# Refining a minibinder against VapD

Target, the virulence-associated protein VapD from an unclassified Parabacteroides: MHGIYLTFEKSKNASLLKKDICRLLSNNGFKPISDTFYICHDDGLLNIFRVIQSLKENVSFKDYIRDIHAFKMEDFSSFTDIIKE

Starting minibinder: SGEEVDAEVISVTRDGDTLTVTVRVTLADGTEREVTVTIPADDDYALAYSDDGEYVVFVRIERDENGNVRVRARAYLDPTLAGVEAFFRSLQ

Predicted starting complex, target first:
């Protein structure tokens, strides 16, 4: 299981760029946890390779993204809904 | 760990809209393996796992203005994020 974490530059087009980035990541097997955090439930190594390739090919995305990090994880749980009850 | 092992592109063939790249991987004990990677002809990068999952082969395709193709390959033991990072850094 792999995760992707992103940070973004400020942009007038942030809503559109985030939506398009979300579509790109979702098309490559990543589920959005937030605008900045995505997970691939299965082994996501090939999926990360394809994401990085696609981001490099699009000037608007690579100029908007400040940081992008990937990590391998054994387990993931979200407790957001629990603490907001 | 993602240790890099020796990789050599031994053939590149085009069949319509695809490229077929054969890479020879030489493991630390001198054992040679071949991995075949099939790529859409308009793609710049590809990744293939070995059949046993022991190593991964990354392939970069470079095209000039005349359509000439140059292929580079790298191979890594125990496919890791470090290997993906190293591959993309090698493109600069």
């Amino acid at each position: 299981m792999h995760g992707i974490y992103l940070t973004f530059e400020k942009s007038k087009n942030a809503s559109l760029l985030k939506k398009d980035i979300c579509r790109l990541l979702s098309n490559n097997g990543f589920k959005p946890i937030s605008d900045t955090f995505y997970i691939c439930h299965d082994d996501g190594l090939l999926n990360i390779f394809r994401v990085i390739q696609s981001l490099k090919e699009n000037v608007s995305f690579k100029d908007y993204i400040r940081d992008i990090h990937a990590f391998k994880m054994e387990d993931f749980s979200s407790f957001t809904d629990i603490i907001k009850e | 760990s993602g240790e890099e092992v020796d990789a050599e592109v031994i053939s590149v063939t085009r069949d319509g809209d695809t490229l077929t790249v054969t890479v020879r991987v030489t493991l630390a004990d001198g054992t040679e393996r071949e991995v075949t990677v099939t790529i859409p002809a308009d793609d710049d990068y590809a990744l293939a796992y070995s059949d046993d999952g022991e190593y991964v082969v990354f392939v970069r395709i470079e095209r000039d203005e005349n359509g000439n193709v140059r292929v580079r390959a790298r191979a890594y033991l125990d496919p890791t994020l470090a290997g993906v990072e190293a591959f993309f850094r090698s493109l600069q």

The site on VapD combined helical residues, including hydrophobic L45, L46, I48, F49 and I52 and polar R50, Q53 and E57, with strand residues H2, A70, F71 and K72. The binder faced it with a helix and a sheet. All structures and outcomes here were computed, not measured.

## Candidate 1: Y45F, T80V, F87L

The binder's strand residue Y45 lay against target F49 and Q53, loop residue T80 grazed target L45, and helix residue F87 met target F49. With these edits, the binder was predicted to bind less avidly than the starting design. No reliable pose emerged to explain why.

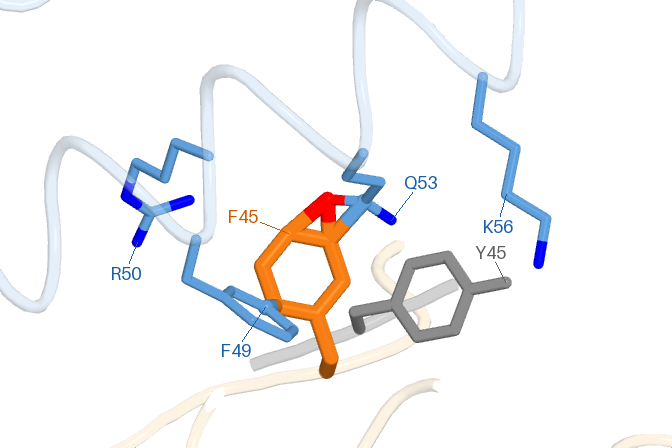
Y45F near target F49 and Q53, with the old side chain gray, the new one orange and target residues blue. Dashes in these pictures mark polar contacts in a single prediction; the text follows the consensus of the predictions, so the two can differ.

## Candidate 2: A46W, Y49E, V56I

In the binder's sheet, A46 brushed target F49, Y49 rested on target L45, and V56 made no lasting contact. Predicted binding strength rose above that of the start, and the edits were kept. W46 now lay against target R50, perhaps because a broad indole suits arginine's flat side chain. That may have outweighed placing E49 near the target's similarly charged D43.

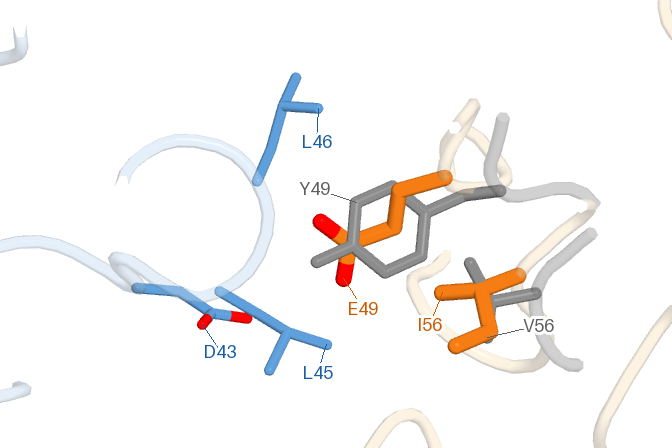
Y49E and V56I with target D43, L45 and L46.

## Candidate 3: L47W, T80L, F87I

The binder's strand residue L47 touched target L46 and F49, T80 skimmed target L45, and F87 leaned on target F49. Modelled engagement of the target waned sharply. Tryptophan may have been too bulky, but without a trustworthy pose this remained a guess.

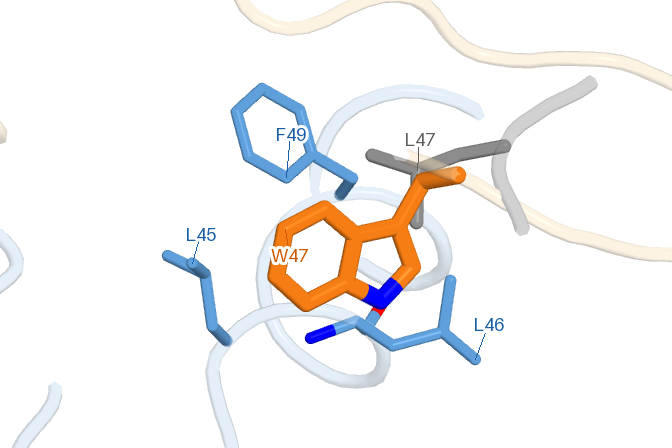
L47W beside target L45, L46 and F49.

## Candidate 4: Y45F, F88Y

Binder Y45 touched target F49 and Q53, also hydrogen-bonding to Q53 through the backbone. Helix residue F88 covered target F49, I52, Q53 and K56. Set against the best design so far, this variant was a weaker predicted binder. Its pose was uncertain, so neither the lost hydroxyl nor the added one could be blamed.

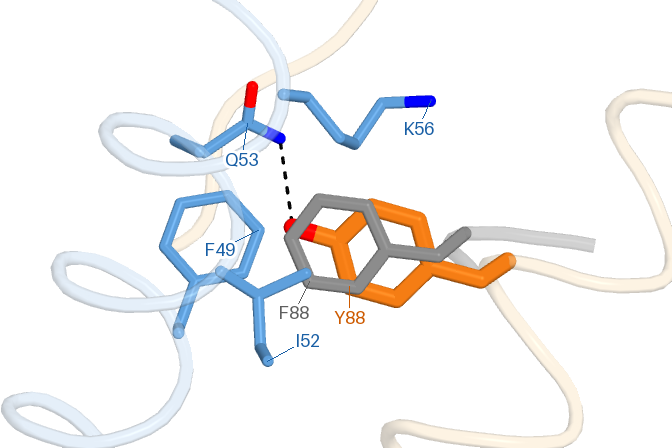
F88Y among target F49, I52, Q53 and K56.

## Candidate 5: Y45W, F88E

The same two binder aromatics, both resting on target F49 and Q53, were edited again. The computed verdict was that binding worsened. No dependable pose was found, although a carboxylate would plausibly sit poorly beside target F49 and I52.

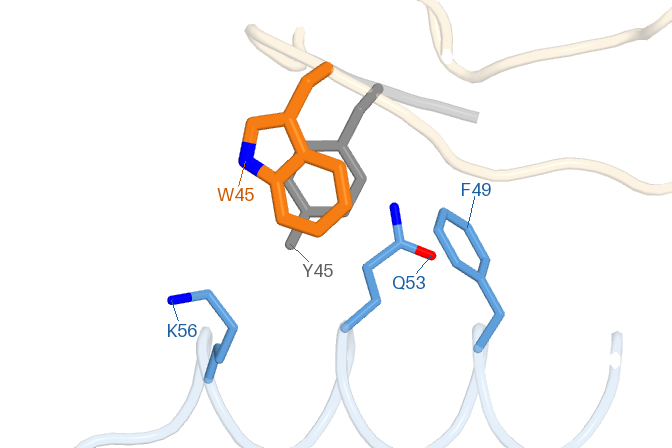
Y45W laid onto the earlier design's pose, with target F49, Q53 and K56.

## Candidate 6: D43E, E49D

Both binder residues faced like charges: loop residue D43 sat near target E57, and E49 near target D43. The predicted effect was much stronger binding, and both edits were carried forward. E43 remained near target E57 but hydrogen-bonded to Q53, while the shorter D49 left target D43 and just grazed L46. Either the added bond or the eased repulsion could have helped.

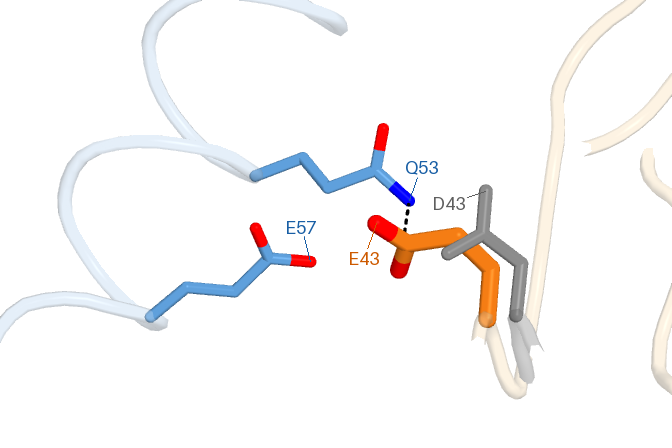
D43E with target Q53 and E57.

## Candidate 7: Y45A, A73V, F88M

Binder Y45 and F88 still shared target F49 and Q53, while strand residue A73 had no regular contact. With these edits, the binder was expected to bind more avidly, and it became the best design so far.

A45 kept the backbone hydrogen bond to target Q53, and flexible M88 fitted against F49, I52 and Q53. V73 made no lasting contact. Binder I56 gained target L46, while binder L47 lost it and F58 lost target F49. Removing two rings may have let the surfaces settle differently.

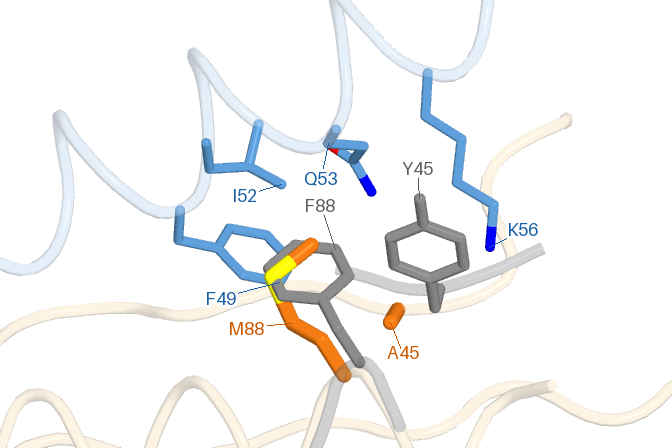
F88M and Y45A with target F49, I52, Q53 and K56.

## Candidate 8: D49E, V57F, G83N

Binder D49 brushed target L46, whereas strand residue V57 and helix residue G83 had no consistent contact. Predicted binding strength was higher than for the best design so far, so all three edits stayed. None added a contact of its own. Binder L47 regained target L46 and E43 lost its bond to Q53, leaving the gain largely unexplained.

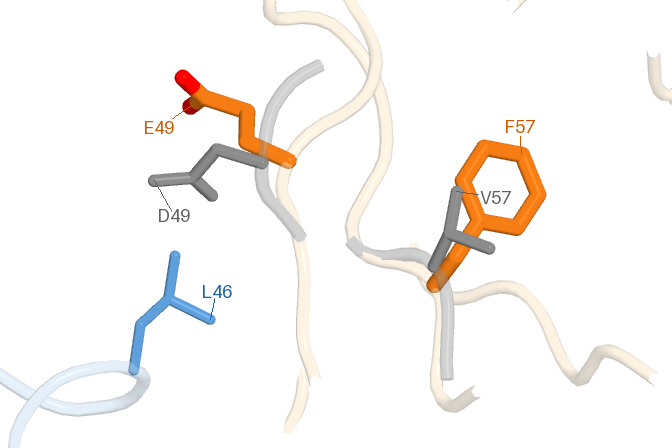
D49E and V57F with target L46.

## Candidate 9: E43V, W46A, L81D

Binder E43 sat near target E57, and W46 lay on target R50. Helix residue L81 nestled among target H2, L45, I48, A70 and F71. Computed engagement fell steeply. D81 hydrogen-bonded to target H2 but otherwise held only L45, A46 lost R50, and V43 made no stable contact. Binder A45, L47 and V84 also lost contacts. Putting a charge in a mostly hydrophobic pocket was probably costly.

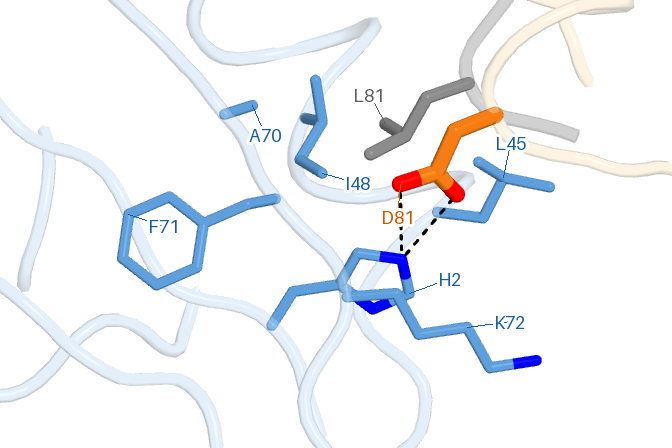
L81D with target H2, L45, I48, A70 and F71.

## Candidate 10: I56F, L81A

Binder I56 touched target L46, and L81 filled its pocket. Compared with the best design so far, this variant was a far weaker predicted binder. F56 reached both target L45 and L46, but A81 only skimmed L45. The extra sheet contact apparently could not compensate for an emptied pocket.

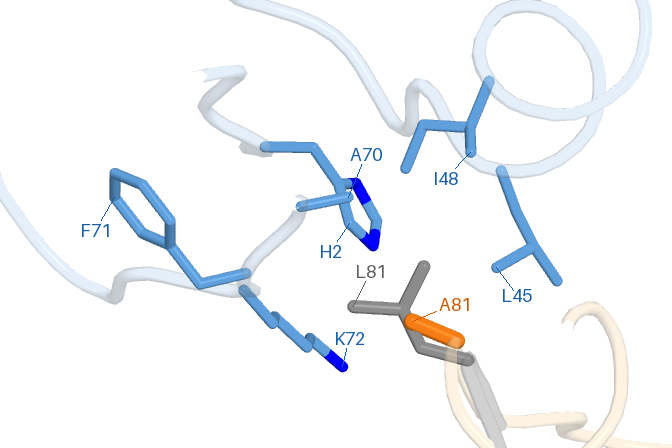
L81A with target H2, L45, I48, A70 and F71.

## Candidate 11: E43R, A48S, L81A

Binder E43 faced target E57, strand residue A48 grazed target L46, and L81 occupied the pocket. The modelled verdict was much worse binding. R43 formed a salt bridge with target E57, binder L47 gained a backbone hydrogen bond to target R50, and S48 changed little. A81 again vacated the pocket, suggesting that these polar gains could not replace hydrophobic burial.

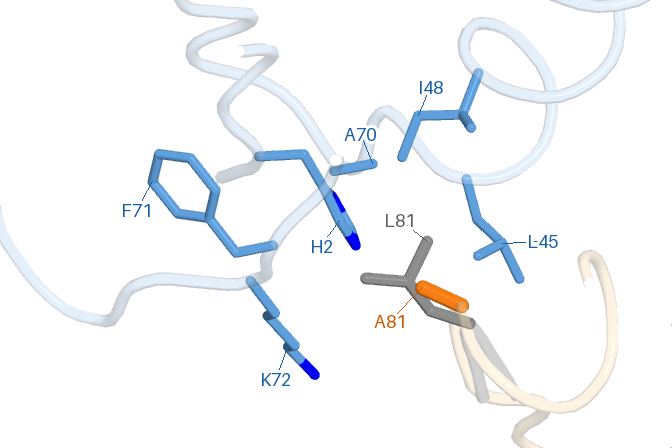
L81A beside target L45, I48, A70 and F71.

## Candidate 12: A45Y, L47F, L81I

Binder A45 held the backbone bond to target Q53, L47 covered target L46 and F49, and L81 sat in the pocket. The expected effect was far weaker binding.

Y45 hydrogen-bonded to target Q53, F47 added L45, and I81 traded L45 for K72. Binder E49 gained target G44 and the L45 backbone, but W46 lost target R50 and I56 lost L46. The larger sheet residues or isoleucine's different branching may have shifted the fit.

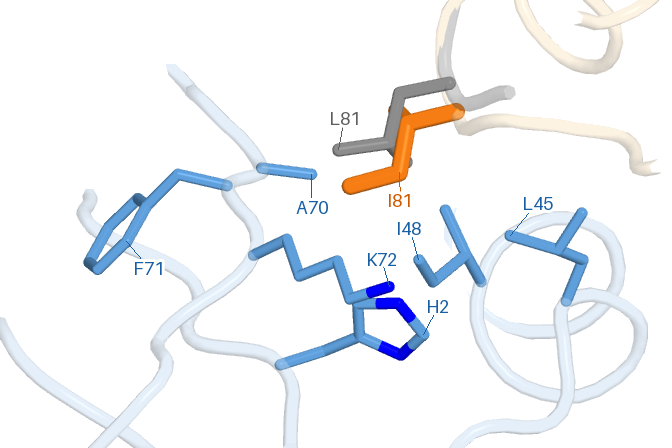
L81I with target H2, L45, I48, A70, F71 and K72.

## Candidate 13: A45P, W46A, M88L

Binder A45 bonded to target Q53, W46 rested on R50, and M88 touched F49 and I52. With these edits, the binder was predicted to hold the target less avidly. P45 met target F49 and L88 added Q53, but the backbone bond vanished, perhaps because proline lacks an amide hydrogen. That loss, or those of target R50 by A46 and L46 by I56, could explain the decline.

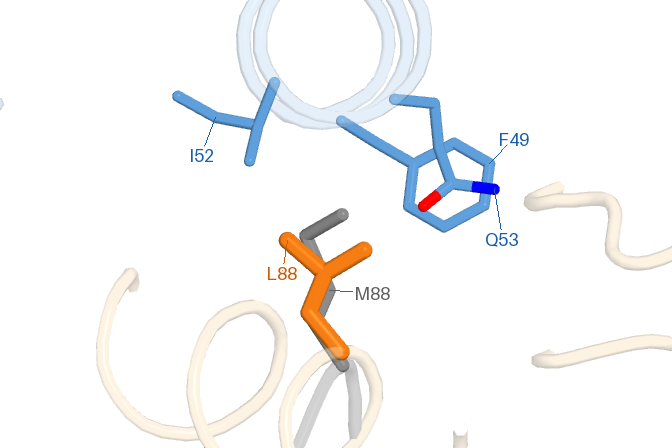
M88L with target F49, I52 and Q53.

## Candidate 14: L47M, E49R

Binder L47 lay on target L46 and F49, while E49 only brushed L46. Predicted binding strength was about level with the best design so far, which was retained. M47 added target L45 and R49 formed a salt bridge with target D43, while binder V84 lost F49. Gains and losses may have cancelled, and an exposed salt bridge often adds little.

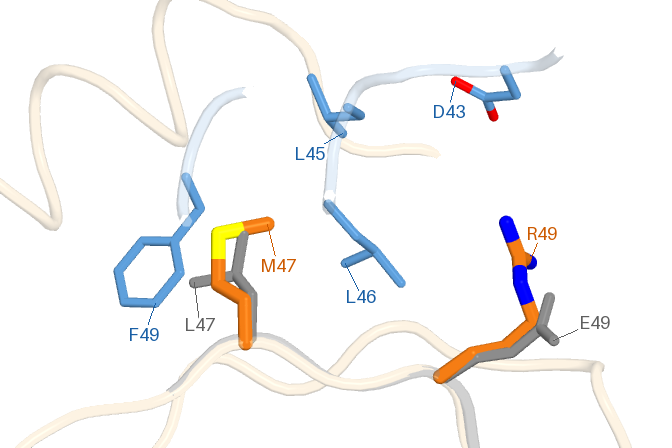
L47M and E49R with target D43, L45, L46 and F49.

## Candidate 15: E43Y, A45R, F87L

Binder E43 neighboured target E57, A45 bonded to Q53, and F87 pressed on F49. Predicted engagement dropped markedly. Y43 and L87 made no sustained contact, and R45 merely grazed target Q53. Losing both the backbone bond and an aromatic partner for target F49 probably contributed.

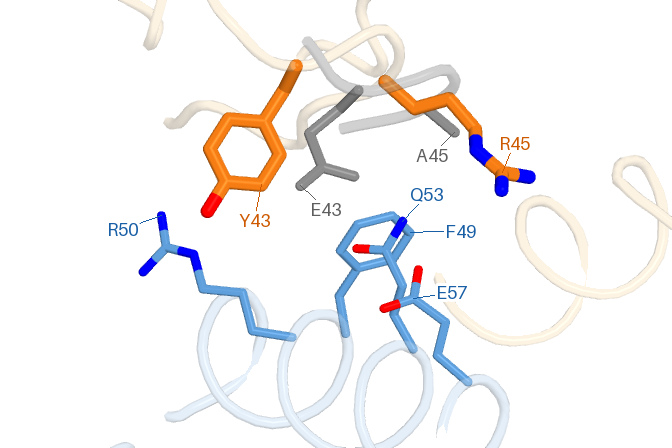
E43Y and A45R with target F49, R50, Q53 and E57.

## Candidate 16: L47F, P79K, L81F

Binder L47 touched target L46 and F49, loop residue P79 rested on target L45, and L81 filled the pocket. Against the best design so far, this variant was a much weaker binder in the prediction. Two added rings may have crowded the interface, but no credible pose was available to confirm it.

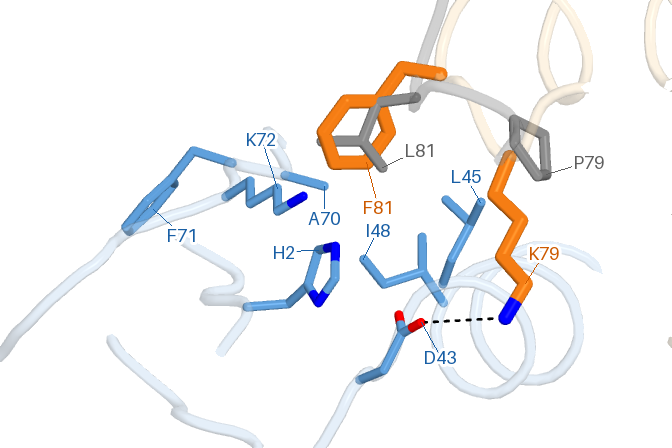
L81F and P79K with target H2, L45, I48, A70 and F71.

## The best design overall

Candidate 8, which accumulated the edits of candidates 2, 6, 7 and 8, had a confidently modelled interface and far stronger predicted binding than the start.

Final sequence: SGEEVDAEVISVTRDGDTLTVTVRVTLADGTEREVTVTIPADEDAWLAESDDGEYIFFVRIERDENGNVRVRVRAYLDPTLANVEAFMRSLQ

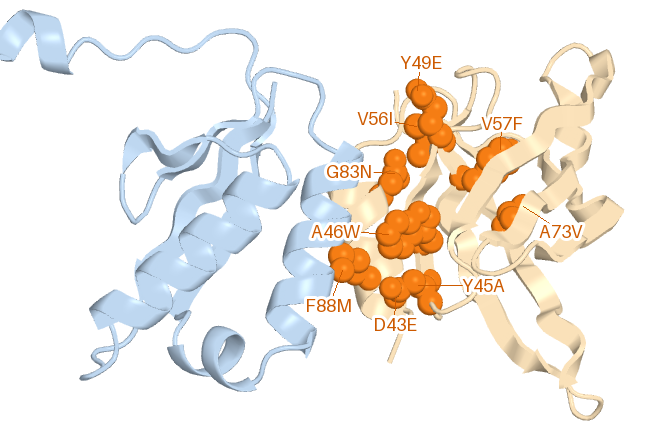
The final complex, with the target pale blue, the binder pale orange and side chains differing from the start as orange spheres.

## What VapD wants from a binder

The predictions favor leucine at binder position 81, in the pocket of target H2, L45, I48, A70 and F71. Every candidate replacing it fared far worse, though each carried other edits too.

They also favor hydrophobic cover for target L45, L46, F49 and I52, supplied by binder L47, I56, P79, V84, F87 and M88. Methionine appeared tolerable at 47, whereas aromatics there, or aliphatic replacements for F87, accompanied losses. At the polar edge, the favored design placed W46 against target R50 and a small A45 with its backbone bonded to Q53.

Salt bridges to target D43 or E57 brought no net predicted gain in the combinations tried. The predictions argue against giving up hydrophobic fit to obtain them, and especially against shrinking or charging the side chain at 81.